# Side-chain swaps in an antibody Fv against a Tepidibacillus DUF1450 protein

The target is a DUF1450 domain-containing protein from Tepidibacillus.

Target sequence: MEKKHSIEFCSANLLNGSKKVYDQLKEKENINLYEFGCLGHCRQCIRTLFAMVDDQYVSAESVEALYVEIMKRVEDR

Starting Fv, numbered sequentially along each chain: VH: EVKLQESGPSLVKPSQTLSLTCSVTGDSVSSNIWSWIRQFPGNRLEYMGFVDPDGEAEYNPSLKSRISITRDTSKNQYYLDLNSVTTEDTAVYYCANFMLSYWGQGTTVTVSS VL: DIELTQSPATLSVTPGNSVSISCRASQSLTTETGSQLLFWYQQKSHESPRLLIKYASTLMSGIPSRFSGSGSGTDFTLSINSVETEDLAVYFCQQSFSFPPTFGGGTKLEIK

Predicted starting complex, target first:
């Protein structure tokens, strides 16, 4: 059927603030959400918010900015 | 599509540094996280490490004193340097993306006198 | 490091029959949000690994529907319904729960 997008969040980044974006995306039916363990990326998890969107690294300085960047990529598809 | 291609020497002498290149097409090396993995004779796979969009790397602790992963954004390439190799480093070396969803073809490196 | 134990090491099967491959983790691979951080790869002779299934049960685009994944926590299964001759390969599980990612020892699928 229609292809769903994969959006993946690092466990440590979720604790540092990206959980709010994760929760906002739960309502989207064309999005599959996943969490992956901290893969040694802890320094970036403290300083920025990020997610993997269809295998692409996406980062932003705020919850609102990250959400916007993610939505640009899933709506363009 | 994104394509990854490994290149470098196929034979390295013990105690030397193994240096490999991954050429990336279809994506920018500076806009993603990129990995190195190796496969030993007998099929065992070992994740080696990655480099992120800021140029920072993280390494498997088993290799931490010998490994360096770097990049050159102008050439759209990233690199593996493994110091002080022994015959135990003989393997097929792969580059791959962070989530390991696409891999290069692999390059065989033999460490031998 | 998280250890992944695959069984069996080798399977022989007649085309058209179904098989299952087990992967057992030394600790739970379930995150707080419920993700199962277990992945399955196929590697044919002289080829690089190919991701078949992500997050235990999500089939990758372009992978035949005869492949499926199941399981949670520490016990995971890759199933191939109605095996075809092109399925001759070594199959690996891999975890991304903790760094470094680690792989199972592989299961060689032979076709009779």
């Amino acid at each position: 059927m229609e292809k769903k997008h994969s959006i993946e969040f690092c466990s440590a980044n979720l604790l540092n603030g990206s959980k709010k974006v994760y929760d906002q995306l739960k309502e989207k039916e064309n999005i599959n959400l996943y969490e992956f363990g901290c893969l040694g990326h802890c320094r970036q998890c403290i300083r920025t918010l990020f997610a993997m969107v269809d295998d692409q690294y996406v980062s932003a300085e705020s919850v609102e900015a990250l959400y916007v960047e993610i939505m640009k990529r899933v709506e363009d598809r | 599509e994104v394509k990854l291609q490994e290149s470098g020497p196929s034979l390295v002498k013990p105690s030397q540094t193994l240096s490999l290149t991954c050429s990336v097409t279809g994506d920018s090396v500076s806009s993603n996280i990129w990995s190195w993995i190796r496969q030993f004779p007998g099929n065992r796979l070992e994740y080696m490490g990655f480099v992120d969009p800021d140029g920072e790397a993280e390494y498997n602790p088993s290799l931490k004193s010998r490994i360096s992963i770097t990049r050159d954004t102008s050439k759209n390439q990233y690199y593996l340097d493994l110091n002080s190799v022994t015959t135990e480093d003989t393997a097929v070396y792969y580059c791959a993306n962070f989530m390991l969803s696409y891999w290069g073809q692999g390059t065989t490196v033999t460490v031998s006198s | 490091d998280i250890e992944l134990t695959q069984s069996p090491a080798t399977l022989s099967v007649t085309p058209g029959n179904s098989v299952s491959i087990s992967c057992r983790a030394s600790q739970s691979l379930t995150t707080e949000t419920g993700s199962q951080l277990l992945f399955w790869y196929q590697q044919k002779s002289h080829e690089s690994p190919r991701l078949l299934i992500k997050y235990a049960s999500t089939l990758m685009s372009g992978i035949p529907s005869r492949f499926s994944g199941s399981g949670s926590g520490t016990d995971f299964t890759l199933s191939i319904n109605s095996v075809e001759t092109e399925d001759l390969a070594v199959y690996f599980c891999q975890q991304s729960f903790s760094f470094p990612p680690t792989f199972g020892g592989g299961t060689k699928l032979e076709i009779k």

All structures and binding outcomes described here are computed predictions, and none comes from an experiment.

## VH E56L + VL L37W

The first design, VH E56L + VL L37W, is predicted to impair binding. In CDR-H2, VH E56 forms a salt bridge with target R43, which leucine can only graze. In CDR-L1, VL L37 rests against target E35 and F36; tryptophan keeps these contacts, reaches E8 and hydrogen-bonds to the E35 backbone. However, VL T31 loses its hydrogen bond to target E35, and VH F98 loses contact with F36. Either the missing charge or the added bulk could be responsible, and the starting Fv remains the parent.

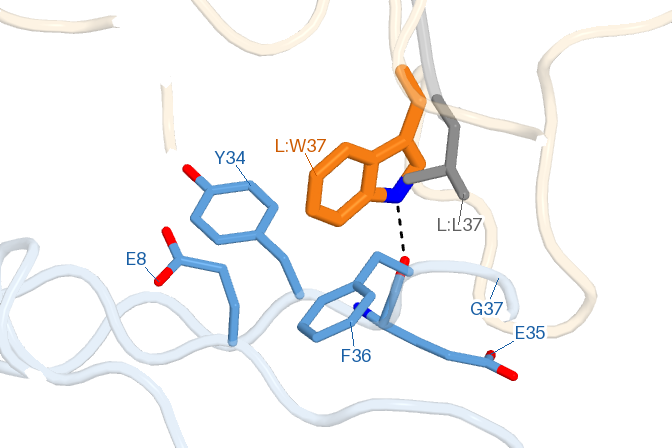
VL L37W near target E8 and Y34 to G37, with the old side chain in gray, the new one in orange and target residues in blue. Throughout, dashed lines are the polar contacts of just the one model drawn; some don't hold up in repeat predictions, and the text doesn't count them.

## VH M99R

VH M99R, in CDR-H3, is predicted to boost binding. Methionine only brushes target E8, M52 and D55, whereas arginine lies against E8, F36 and M52 and forms a salt bridge with E8. Arginine probably suits the site because its hydrocarbon stem can cover nonpolar surface while its charged tip meets the carboxylate. This design becomes the parent.

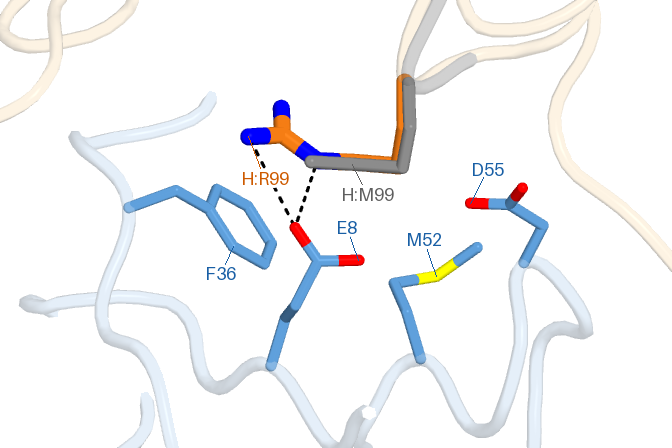
VH M99R with target E8, F36, M52 and D55.

## VL F97L

With VL F97L, the design ranks about level with the parent. Both side chains at this CDR-L3 position make only glancing contact with target G37 and C38, so the aromatic ring seems to contribute little. The swap is not retained.

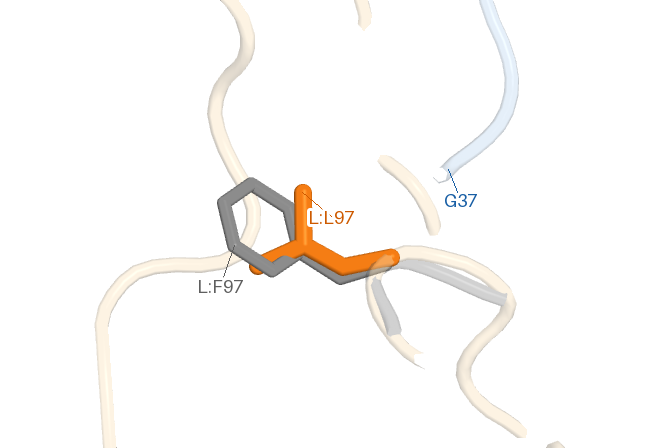
VL F97L beside target G37.

## VH Y102N

VH Y102N leaves predicted binding essentially unchanged. The CDR-H3 tyrosine skims target D55 and Q56, and the shorter asparagine makes no lasting contact. Losing so marginal a contact apparently costs little, and the parent stands.

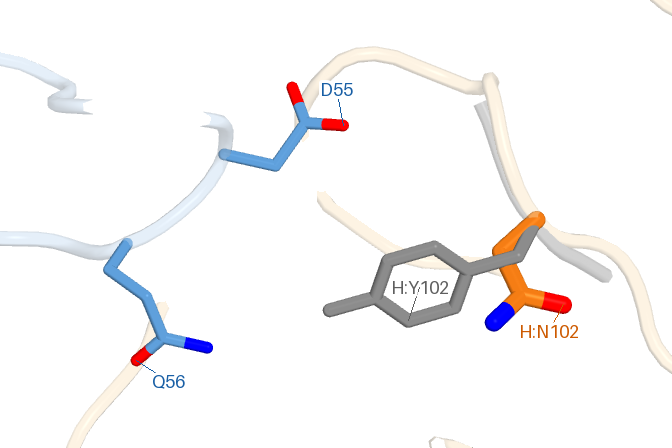
VH Y102N with target D55 and Q56.

## VH N97T

The calculation is indifferent to VH N97T, also in CDR-H3. Asparagine just reaches target D55, while threonine has no persistent partner. A salt bridge appears elsewhere, between VH D54 and target R47, but brings no overall advantage, and the parent keeps N97.

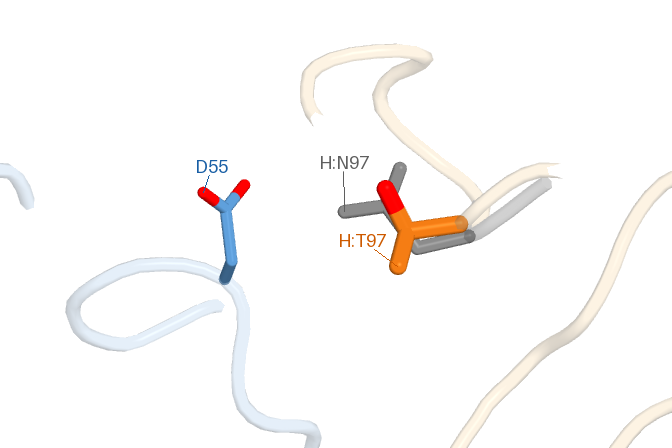
VH N97T near target D55.

## VL Y55S

VL Y55S is strongly disfavored by the calculation. This CDR-L2 tyrosine hydrogen-bonds to target E8 and lies against E8 and Y34, whereas serine scarcely reaches Y34 and E35. VH R99 also loses its contacts with target F36 and M52, and VH S101 its hydrogen bond to D55. A new salt bridge from VL K54 to target E8 does not compensate. Serine retains a hydroxyl, but probably lacks the length to deliver it and the surface to replace the ring. Tyrosine stays.

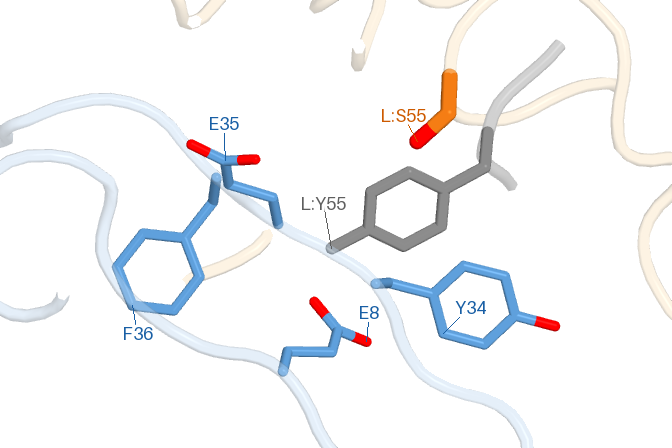
VL Y55S with target E8, Y34, E35 and F36.

## VL T31V + VL F97L

Together, VL T31V + VL F97L are predicted to improve binding. In CDR-L1, valine gives up the threonine hydrogen bond to target E35 but still leans on that residue. VL L97 remains at the fringe of target G37 and C38. Elsewhere, VH D52 gains contact with target Q44, and VH D54 forms a salt bridge with R47.

Because F97L alone is neutral in the same parent, the gain probably comes from T31V or from the combination. The contacts do not clearly explain why removing a hydrogen bond should help. Both swaps pass into the new parent.

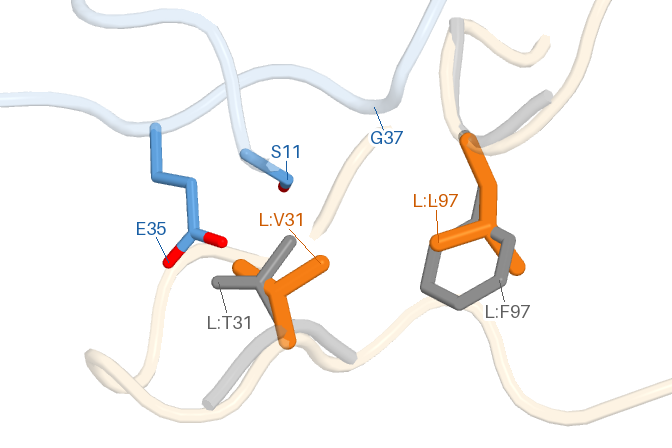
VL T31V + VL F97L with target S11, E35 and G37.

## VH D54N

VH D54N makes no appreciable difference to predicted binding. The CDR-H2 aspartate has a hydrogen bond to target Q44 and a salt bridge with R47, and neutral asparagine holds neither. These interactions may be worth little more than the contacts with water that they replace. The parent is unchanged.

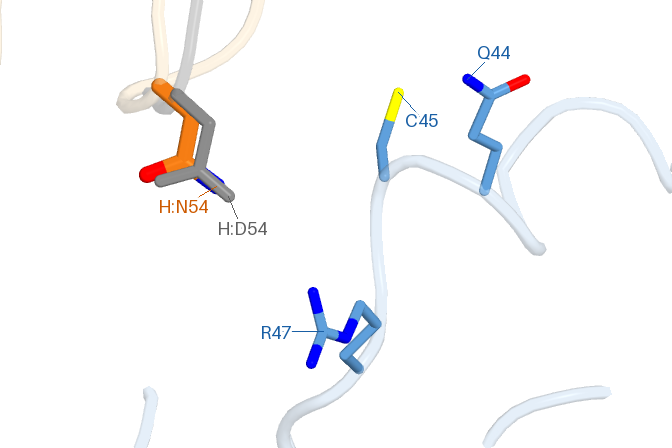
VH D54N near target Q44, C45 and R47.

## VH I33V

Shortening a CDR-H1 side chain through VH I33V yields much the same ranking. Valine sits against target Y57 as isoleucine does, suggesting that either branched hydrophobic residue suffices. The salt bridge from VH D54 to target R47 disappears without evident penalty. Isoleucine is kept.

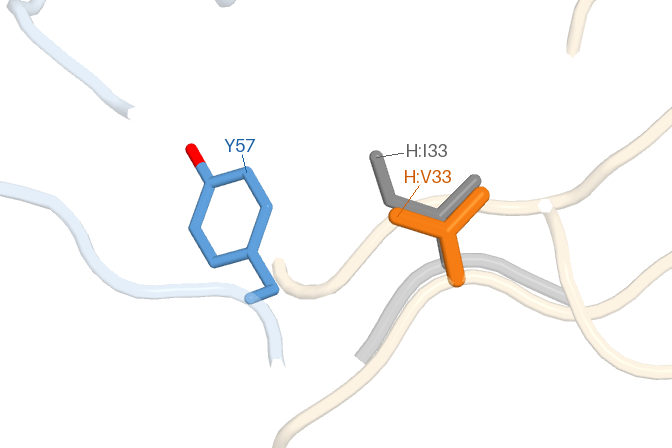
VH I33V against target Y57.

## VL E32D

VL E32D is neither favored nor disfavored by the calculation. Both acids at this CDR-L1 position are only in passing contact with target E35, so their length seems unimportant. VH D52 and D54 lose their hydrogen bonds to target Q44, again hinting that this patch contributes little. The swap is set aside.

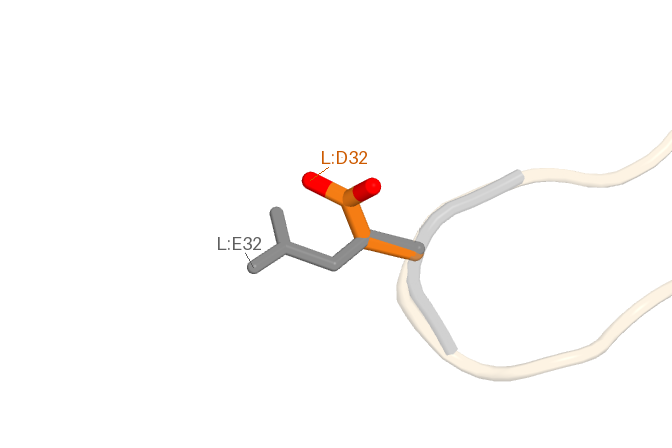
VL E32D, with no target residue near enough to be shown.

## VH R99V + VH Y102D

The CDR-H3 pair VH R99V + VH Y102D is predicted to diminish binding. Valine touches target M52 and D55 but gives up the salt bridge with E8 and the contact with F36. Aspartate replaces a tyrosine that grazes target Q56 and brings a negative charge close to D55. Both swaps plausibly match this acidic surface less well, although their effects cannot be separated. Neither is carried forward.

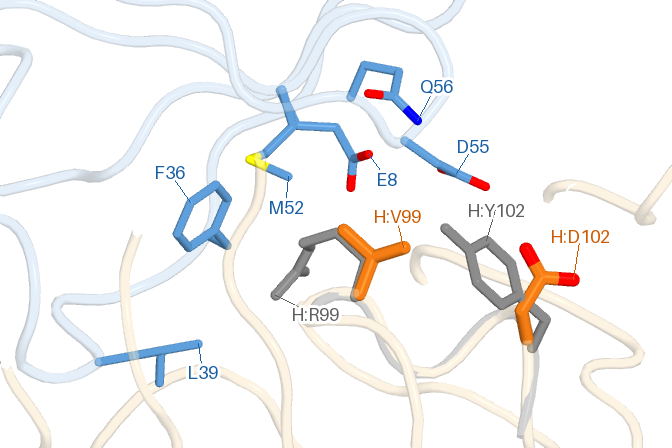
VH R99V + VH Y102D with target E8, F36, L39, M52, D55 and Q56.

## VL L37N

The design carrying VL L37N ranks higher than its parent. Leucine here contacts only target F36; asparagine preserves that contact and adds a hydrogen bond to the E35 backbone. The gain comes even though VH D52, D54 and E56 lose contacts with target Q44, R47 and R43, respectively. Tryptophan makes a backbone hydrogen bond too, in a design that ranks lower, so the advantage may lie in supplying the bond from a compact side chain. This design becomes the parent.

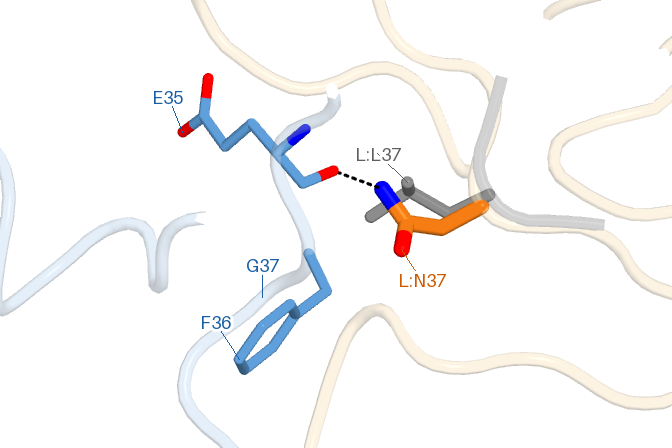
VL L37N with target E35, F36 and G37.

## VL L97R

Introducing a charge with VL L97R has no clear effect on predicted binding. Leucine skirts target G37, C38 and L39, and arginine likewise only brushes G37 and C38, finding no acidic partner. VH F50 and D52 lose contact with target H41 at no apparent cost. The parent retains leucine.

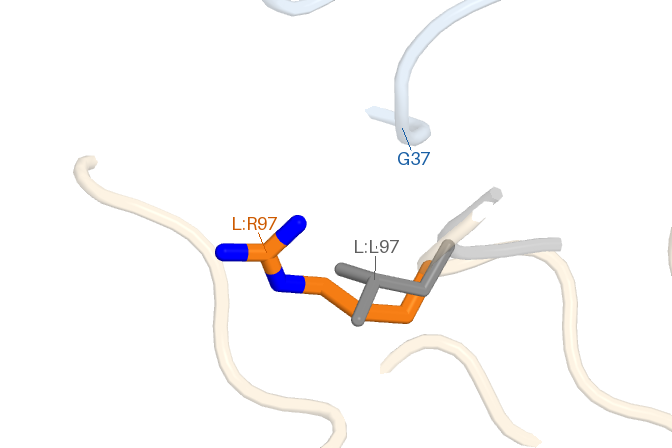
VL L97R beside target G37.

## VH P53W

VH P53W, in CDR-H2, ranks lower than the parent. Proline rests against target Y57, and tryptophan extends this contact to Q44. Meanwhile, VH N32 loses its hydrogen bond to the target Y57 backbone and its contact with Q56, and VH I33 comes away from Y57. The large ring may therefore displace neighboring CDR-H1, costing more than it adds. Proline is kept.

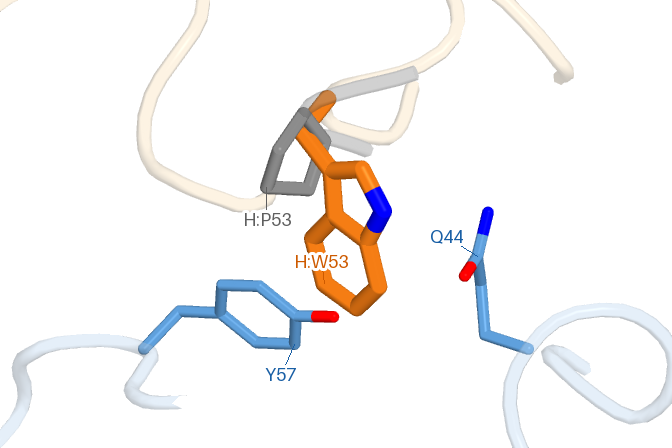
VH P53W with target Q44 and Y57.

## VL Y55L

VL Y55L is predicted to impair binding severely. Tyrosine covers target E8, Y34 and E35 and hydrogen-bonds to E8, but leucine keeps only the Y34 contact. VH R99 also ceases to lie against target E8. Since neither a small hydroxyl side chain nor an aliphatic one substitutes, the position appears to need the reach, flat ring and hydroxyl that tyrosine combines. The swap is rejected.

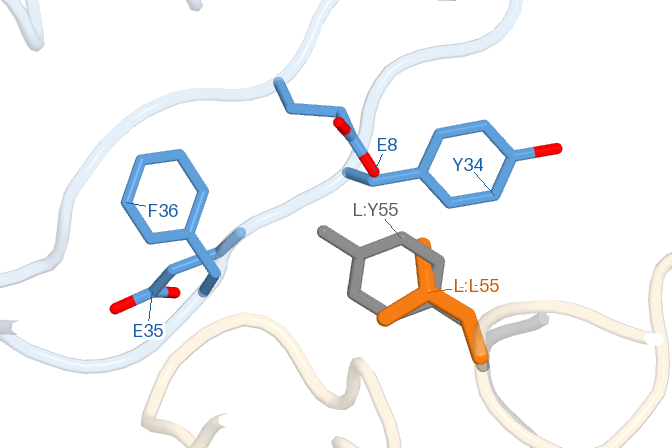
VL Y55L with target E8, Y34, E35 and F36.

## The final design

The best design carries VH M99R + VL T31V + VL L37N + VL F97L. It ranks far higher than the starting Fv, and its interface is predicted with confidence.

Final Fv: VH: EVKLQESGPSLVKPSQTLSLTCSVTGDSVSSNIWSWIRQFPGNRLEYMGFVDPDGEAEYNPSLKSRISITRDTSKNQYYLDLNSVTTEDTAVYYCANFRLSYWGQGTTVTVSS VL: DIELTQSPATLSVTPGNSVSISCRASQSLTVETGSQNLFWYQQKSHESPRLLIKYASTLMSGIPSRFSGSGSGTDFTLSINSVETEDLAVYFCQQSLSFPPTFGGGTKLEIK

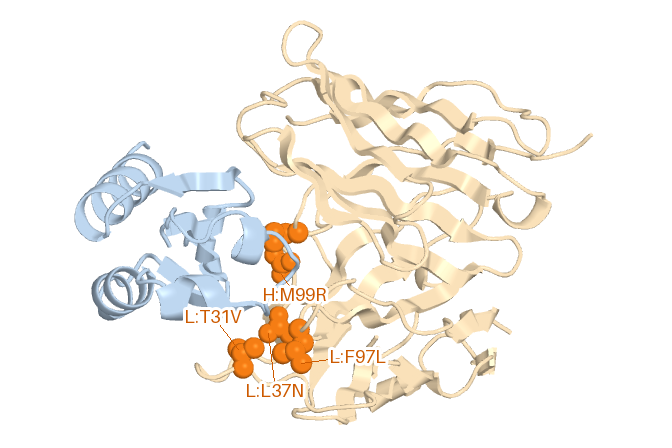
The final complex, with the target in pale blue, the Fv in pale orange and the side chains that differ from the start as orange spheres.

## What the target wants from a binder

The predictions favor a binder centered on target E8 and the strand from Y34 to F36. Tyrosine at VL 55 is the clearest requirement, bonding to target E8 while covering Y34. Arginine at VH 99 complements it, pairing with target E8 and lying across F36 and M52. Along the strand, the calculation prefers a compact polar residue at VL 37 that can bond to the target E35 backbone, and valine at VL 31, at least alongside VL L97.

Other modelled contacts persist but are untested by swaps. VH F98 and VL F99 provide aromatic surface for target L39, VL T33 and S35 hydrogen-bond to target E35, and VL S96 pairs backbone to backbone with target G37. At target Y57, the predictions favor modest nonpolar side chains, with proline at VH 53 and isoleucine or valine at VH 33. VH 54, VH 97, VL 32 and VL 97 tolerate the swaps tried, and VH 102 accepts asparagine.

The predictions argue against replacing VL Y55 with a smaller residue and against adding bulk at VH 53. Less certainly, since the evidence comes from paired swaps, they also discourage tryptophan at VL 37, leucine at VH 56, valine at VH 99 and an acid near target D55.